Student: The target is an ACT domain-containing protein from Caldivirga: MCRVVGEVGNVFGQVYRSMLASPSGLFVFLIALPNRSGTLARLTSRLAELNLNLITTYAYSVSEDLAMALLVYEAKDGLFEKAIEELRKGGAMVREAYEIKITRVLS

The starting nanobody, numbered sequentially rather than by an antibody scheme, is: DVQLVESGGGLVQPGGSLRLSCAASESPISDIQVAWYRQGPGEQRELVAVIFLEDIPYYADSVKGRFTISRDNAKNMVYLLMSNLRPEDTAVYYCNRDPTAPWGQGTQVTVSS

Modelled complex:
């Protein structure tokens, strides 16, 4: 029986199901950005120009001035560091970044 | 690959002021967002202030109204002006693009009588 804990647990449940459907793995970014209209859209547009497919996103305000977002993408070979730099160029601070590889243990 | 170096720390009395500097090399400071973090004894590193692109600032609640972050493109510097300092502001202060970039050595700020 899986136990989901907190808001991050709900997002990780969706990410886990996506990992099972996406054998290439995932990129997961936790970013901070100005809490202003349009900033997240610019960031996702920059990653779309790398042909990265967005699986899910979760964003929330920390204050009037700061927002956080969790971005989950299908992984694509060789693009992890480039995606980080594109997020930075779009004005994000990358708080955490993960390249998740899927290795089946049960067949 | 940007390099950021902290300086300007020291010993200061409560209520005093101090200006920290973050010197950039290998890239213009105008092209990056820069954040100040601090780490007190036995504590986790915490975000203090950010200057985003377009000079949009953010301040943690604990320093809002006392600290000012600014950018000087001509000198390729970011500054943190700390005013009305308190003993709890004692920490090693770091500047960085974000936590996924390499950390510098930091600069020690000690607020004590």
């Amino acid at each position: 029986m899986c136990r989901v804990v907190g808001e991050v647990g709900n997002v990780f449940g969706q990410v886990y199901r996506s990992m099972l459907a996406s054998p290439s793995g995932l990129f997961v970014f936790l970013i901070a950005l100005p809490n202003r209209s349009g900033t997240l859209a610019r960031l996702t547009s920059r990653l779309a120009e790398l042909n990265l497919n967005l699986i899910t996103t979760y964003a929330y305000s920390v204050s009037e001035d700061l927002a956080m977002a969790l971005l989950v993408y299908e992984a694509k070979d060789g693009l992890f560091e480039k995606a980080i730099e594109e997020l930075r160029k779009g004005g994000a601070m990358v708080r955490e970044a993960y390249e998740i590889k899927i290795t089946r243990v049960l067949s | 690959d940007v390099q950021l170096v902290e300086s300007g720390g020291g010993l200061v009395q409560p209520g005093g002021s101090l200006r920290l500097s973050c010197a950039a090399s290998e890239s213009p400071i105008s092209d990056i967002q820069v954040a100040w973090y601090r780490q007190g004894p036995g504590e986790q590193r915490e975000l203090v202030a950010v200057i985003f692109l377009e000079d949009i600032p953010y301040y943690a609640d604990s320093v809002k109204g006392r600290f000012t972050i600014s950018r000087d493109n001509a000198k390729n510097m970011v500054y943190l002006l700390m005013s009305n300092l308190r003993p709890e502001d004692t920490a090693v202060y770091y500047c960085n693009r974000d936590p996924t970039a390499p950390w510098g050595q930091g600069t020690q700020v000690t607020v004590s009588s």

Tutor: All structures and changes in binding described here are predictions, not measurements.

Student: Is the D98H mutant a poorer binder than the starting design, our first reference?

Tutor: Yes, it is predicted to be far poorer. Asp98, in the binder's CDR3, forms a salt bridge with target Arg88, rests against target Met93 and Val94, and hydrogen bonds to the Val94 backbone. With histidine, no reliable complex emerges, plausibly because a larger, mostly neutral ring cannot stand in for the carboxylate.

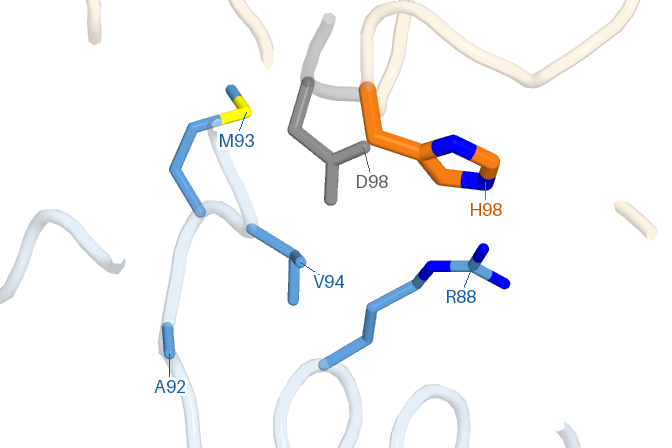
D98H beside target Arg88, Met93 and Val94, with the old side chain gray, the new one orange and target residues blue. Dashes in these pictures mark polar contacts in a single prediction; a bond that most other predictions lack is treated as absent in the text.

Student: Does P57K+T100L bind more tightly than the reference?

Tutor: Yes, predicted binding is tighter, and this becomes the reference. In CDR3, Thr100 hydrogen bonds to target Arg88 and touches Val94 and Glu96, whereas Leu100 lies against target Ile84 and Val94, a nonpolar patch that should suit it. In CDR2, position 57 only grazes target Asp65, before and after. Binder Gln33 also gains contact with target Met93, and binder Tyr58 with target Ser63. The pair leaves each replacement's share unresolved.

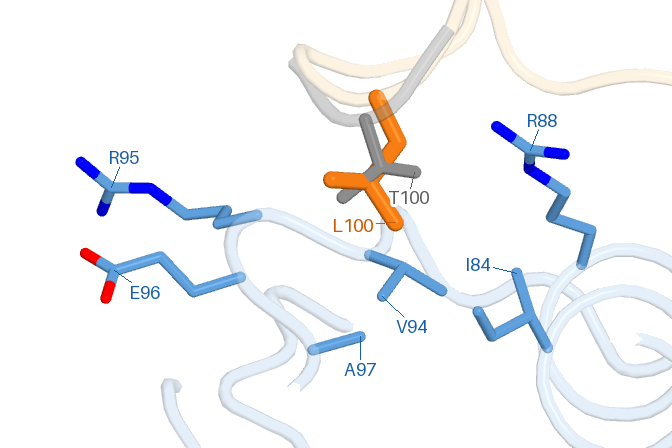
T100L with target Ile84, Arg88, Val94 and Glu96.

Student: Is Q33R+D98Y positive, negative or null for affinity?

Tutor: Strongly negative, by prediction. Gln33 in CDR1 touches target Gly91, Ala92 and Met93 and hydrogen bonds to the Ala92 backbone. The mutant replaces both it and the acidic partner of target Arg88 with bulkier residues, and cannot be placed with confidence. Either replacement could be responsible.

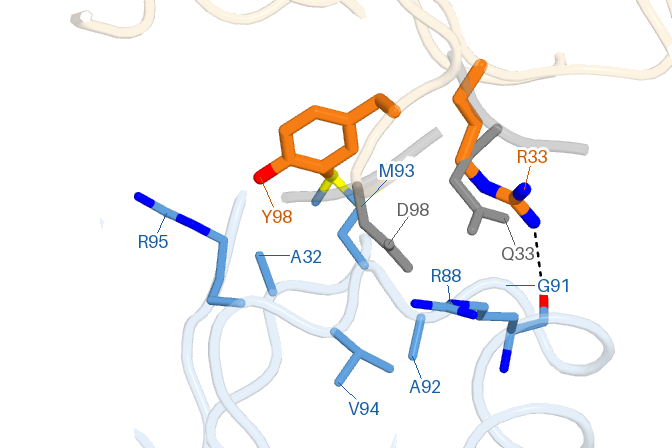
Q33R+D98Y with target Arg88, Gly91, Ala92, Met93 and Val94.

Student: Could L53P+D98G boost binding?

Tutor: No, it is expected to reduce binding sharply. Leu53 in CDR2 normally leans on target Gly91, but the mutant has no dependable docked structure. Proline may distort that loop, while glycine removes the side chain that pairs with target Arg88. Their effects cannot be separated.

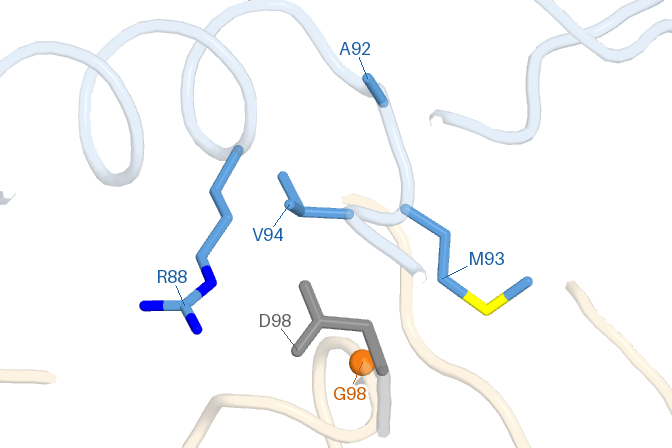
D98G with target Arg88, Ala92, Met93 and Val94.

Student: Tell me whether F52N improves affinity.

Tutor: No, computed affinity drops steeply. Phe52 in CDR2 fits against target Leu33, Pro34, Leu66 and Met93; asparagine keeps only Pro34. Binder Gln33 also loses its hold on target Ala92, and binder Ile56 its contact with target Pro34. A small polar amide probably covers this hydrophobic surface poorly.

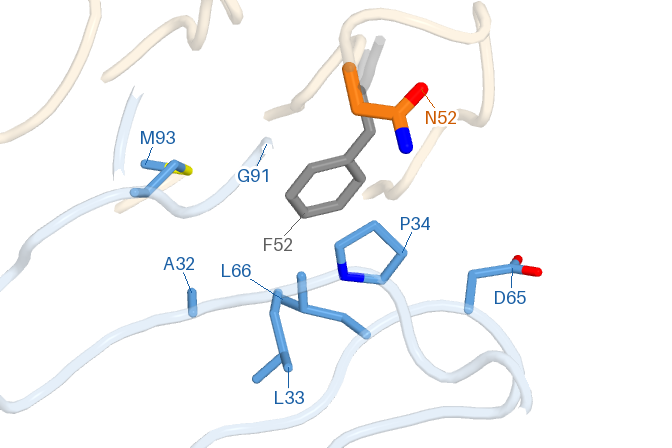
F52N with target Leu33, Pro34, Leu66 and Met93.

Student: Is L100W a poorer binder than the reference?

Tutor: Yes, it is modelled as poorer, so Leu100 stays. Tryptophan keeps leucine's contacts with target Ile84 and Val94, reaches target Phe80 and Ala97, and adds a backbone-to-backbone hydrogen bond with Val94. These contacts do not explain the decline, though the large ring may be awkward to accommodate.

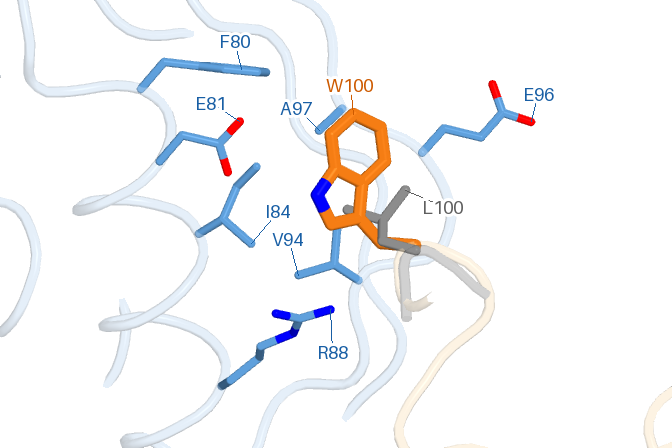
L100W with target Phe80, Ile84, Val94 and Ala97.

Student: Does R97Q+D98W bind more tightly?

Tutor: No, predicted binding is much weaker. Arg97 in CDR3 sits against target Arg88, so glutamine might relieve repulsion between like charges. But tryptophan at 98 removes the negative charge that pairs with that same target arginine. No trustworthy arrangement results, and the blame cannot be divided.

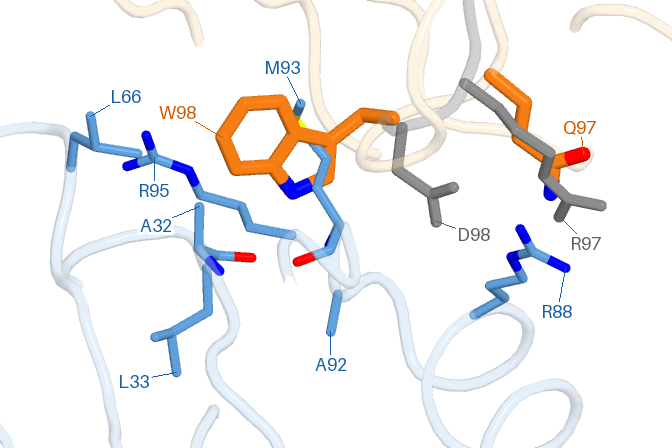
R97Q+D98W laid onto the earlier design's pose, with target Arg88, Ala92, Met93 and Arg95.

Student: How does F52I rate: positive, negative or null?

Tutor: Strongly negative in the prediction. Isoleucine retains target Leu33 and Pro34 but misses Leu66 and Met93, which phenylalanine reaches. Binder Gln33 also loses target Gly91, and binder Ala35 loses target Met93. Hydrophobicity alone seems insufficient; the ring's reach and flat shape probably matter.

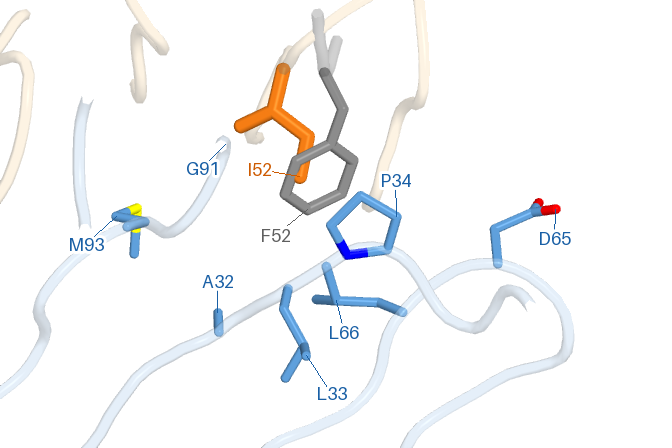
F52I with target Leu33, Pro34, Leu66 and Met93.

Student: Could F52R strengthen binding?

Tutor: No, it is expected to weaken binding greatly. The mutant finds no convincing placement, so its contacts are unknown. Arginine has length, but its charge is presumably costly among the nonpolar target side chains that surround the binder's Phe52.

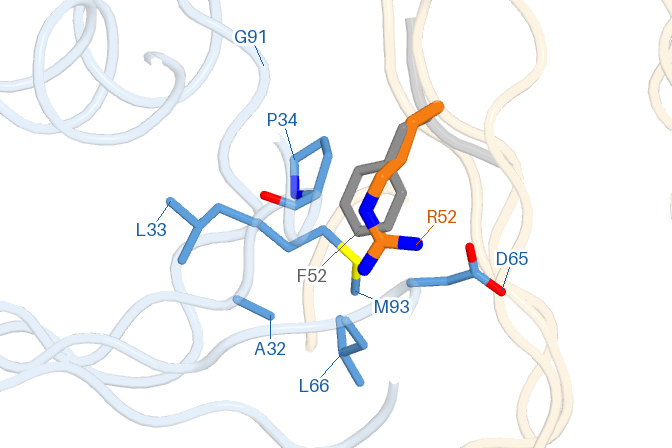
F52R laid onto the earlier design's pose, with target Leu33, Pro34, Leu66 and Met93.

Student: Does P99E improve affinity?

Tutor: Yes, predicted affinity improves, and Glu99 joins Lys57 and Leu100 in the reference. Pro99 in CDR3 simply rests against target Arg95. Glutamate preserves that contact and adds a salt bridge, so the gain probably comes from giving a nearby positive charge a partner.

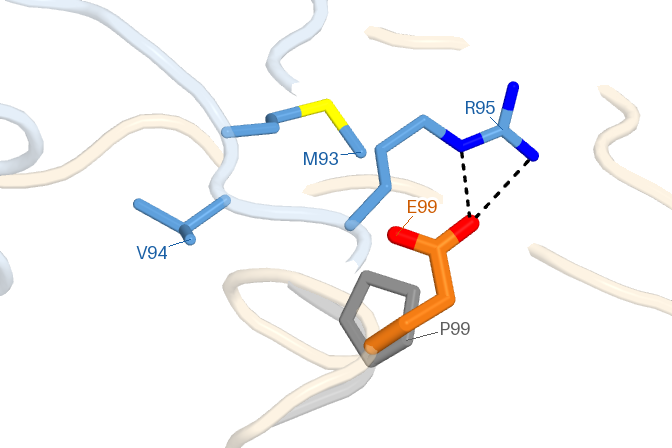
P99E with target Met93, Val94 and Arg95.

Student: Is F52Y+R97D a poorer binder than this reference?

Tutor: Yes, far poorer by prediction. Tyrosine adds a hydroxyl to a ring that now touches target Ala32 as well as Leu33, Pro34, Leu66 and Met93. Binder Arg97, although close to target Arg88, forms a salt bridge with target Glu85, which aspartate could repel. The modelled complex is too uncertain to interpret, and either replacement may hurt.

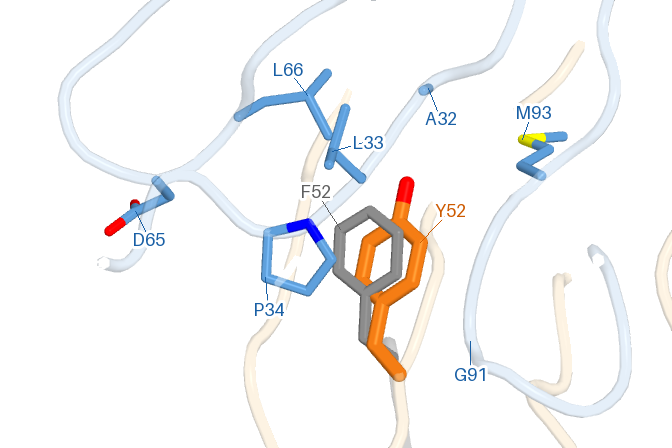
F52Y with target Ala32, Leu33, Pro34, Leu66 and Met93.

Student: Does D98Y alone bind more tightly?

Tutor: No, computed binding is much weaker, with no well-defined complex. This replacement is thus damaging even without Q33R. Like histidine, glycine and tryptophan, tyrosine lacks aspartate's negative charge, which suggests that the salt bridge to target Arg88, together with the hydrogen bond to target Val94, anchors CDR3.

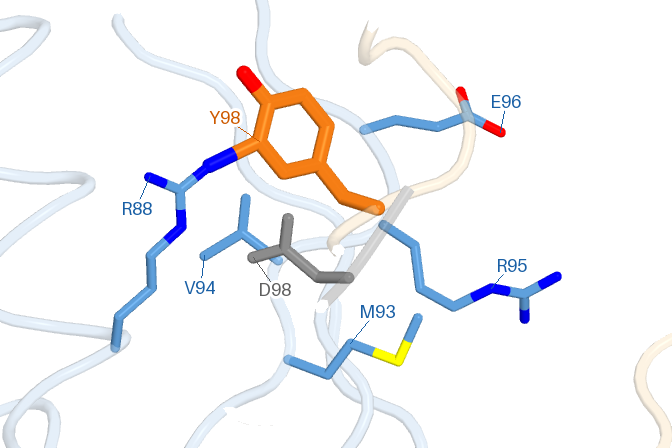
D98Y with target Arg88, Met93 and Val94.

Student: Rate F52M as positive, negative or null for affinity.

Tutor: Negative, and predicted to be heavily so. Methionine keeps target Leu33, Pro34 and Leu66 but loses Ala32 and Met93, while binder Tyr58 picks up target Val62. A flexible nonpolar chain apparently cannot reproduce the fit of a rigid ring.

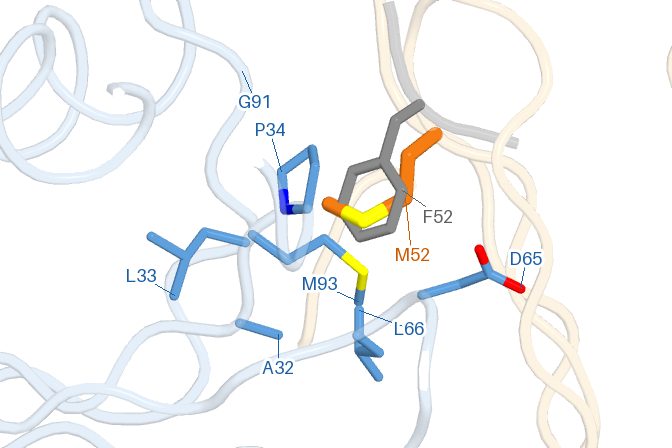
F52M with target Ala32, Leu33, Pro34, Leu66 and Met93.

Student: Could V50L+F52Y boost binding?

Tutor: No, modelled binding falls a long way. Position 50 in CDR2 touches target Met93 as either valine or leucine. Tyr52 keeps target Leu33 and Pro34 and hydrogen bonds to the Leu33 backbone, but gives up Ala32, Leu66 and Met93. Binder Glu99 gains a backbone hydrogen bond with target Val94, while binder Gln33 and Leu53 lose their packing against target Ala92 and Gly91, respectively. The hydroxyl may shift the ring, but tyrosine never appears alone, and Leu50 could contribute.

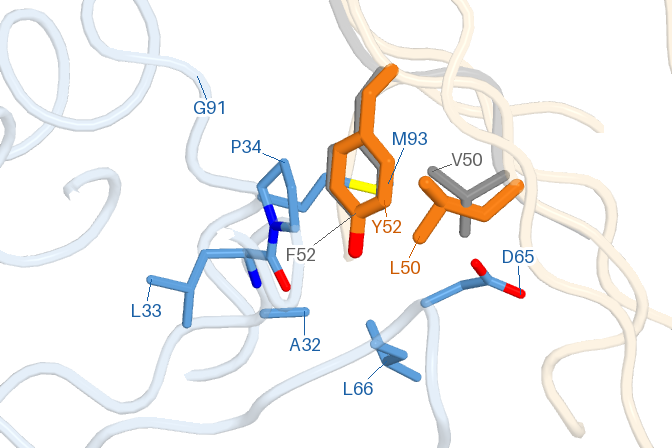
V50L+F52Y with target Ala32, Leu33, Pro34, Leu66 and Met93.

Student: Tell me whether Q33V improves affinity.

Tutor: Yes, computed affinity improves, making this the reference. Binder Gln33 hydrogen bonds to the backbones of target Arg88 and Ala92 and touches Gly91, Ala92 and Met93. Valine keeps only the Gly91 and Met93 contacts, while binder Leu100 gains target Arg95. A compact nonpolar residue may suit this surface better, since a buried amide's hydrogen bonds do not always repay those it loses with water.

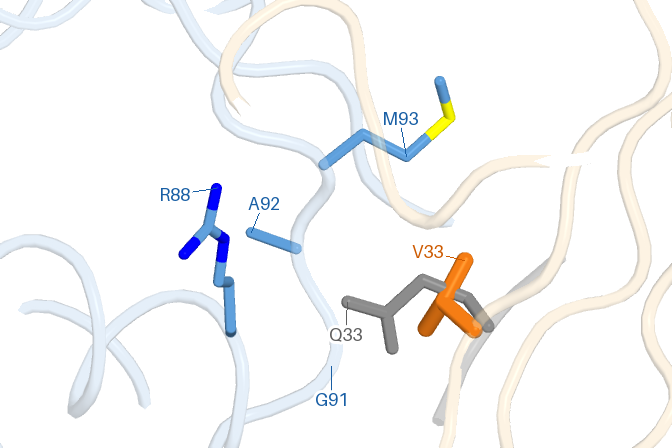
Q33V with target Arg88, Gly91, Ala92 and Met93.

Student: Is K57I a poorer binder than the reference?

Tutor: No, it is predicted to be about equivalent, and Lys57 stays. Both side chains merely brush target Asp65, so the lysine's charge seems to matter little. That hints that T100L drives the earlier paired gain, although an effect of removing Pro57 remains possible.

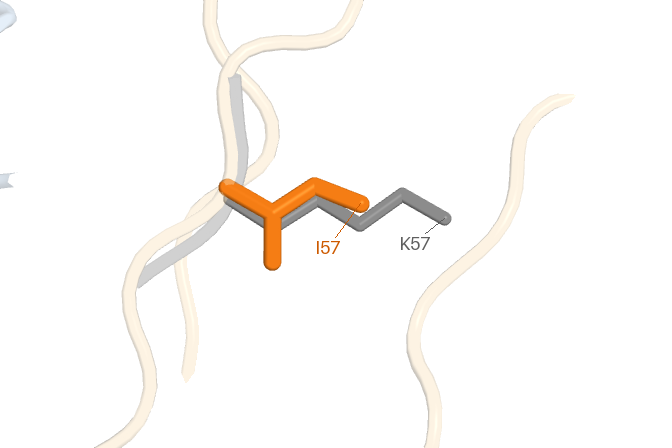
K57I, with no target residue close enough to be drawn.

Student: Which design is best overall?

Tutor: It carries Q33V+P57K+P99E+T100L, has a confidently modelled interface, and is predicted to bind far better than the start: DVQLVESGGGLVQPGGSLRLSCAASESPISDIVVAWYRQGPGEQRELVAVIFLEDIKYYADSVKGRFTISRDNAKNMVYLLMSNLRPEDTAVYYCNRDELAPWGQGTQVTVSS

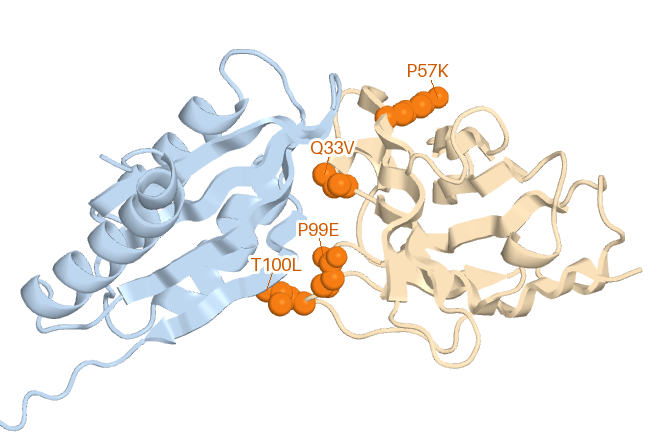
The final complex, with the target pale blue, the binder pale orange and side chains that differ from the start as orange spheres.

Student: What does this target want from a binder?

Tutor: The predictions favor keeping Phe52 and Asp98. The phenyl ring covers target Ala32, Leu33, Pro34 and Leu66, while the aspartate pairs with target Arg88 and holds the Val94 backbone. Every mutant that changes either fares far worse, even with another hydrophobic residue at 52.

Around these, they favor glutamate at 99 facing target Arg95, a small nonpolar residue at 33 against target Gly91 and Met93, and a medium hydrophobic one at 100 against target Ile84 and Val94. Binder Ala35 and Val50 also cover target Met93, and binder Arg97 pairs with target Glu85, though their individual worth is unresolved. Position 57 accepts lysine or isoleucine.

They argue against tryptophan's bulk at 100, and against judging a replacement by added contacts or hydrogen bonds alone: here, nonpolar fit and paired charges appear to be better guides.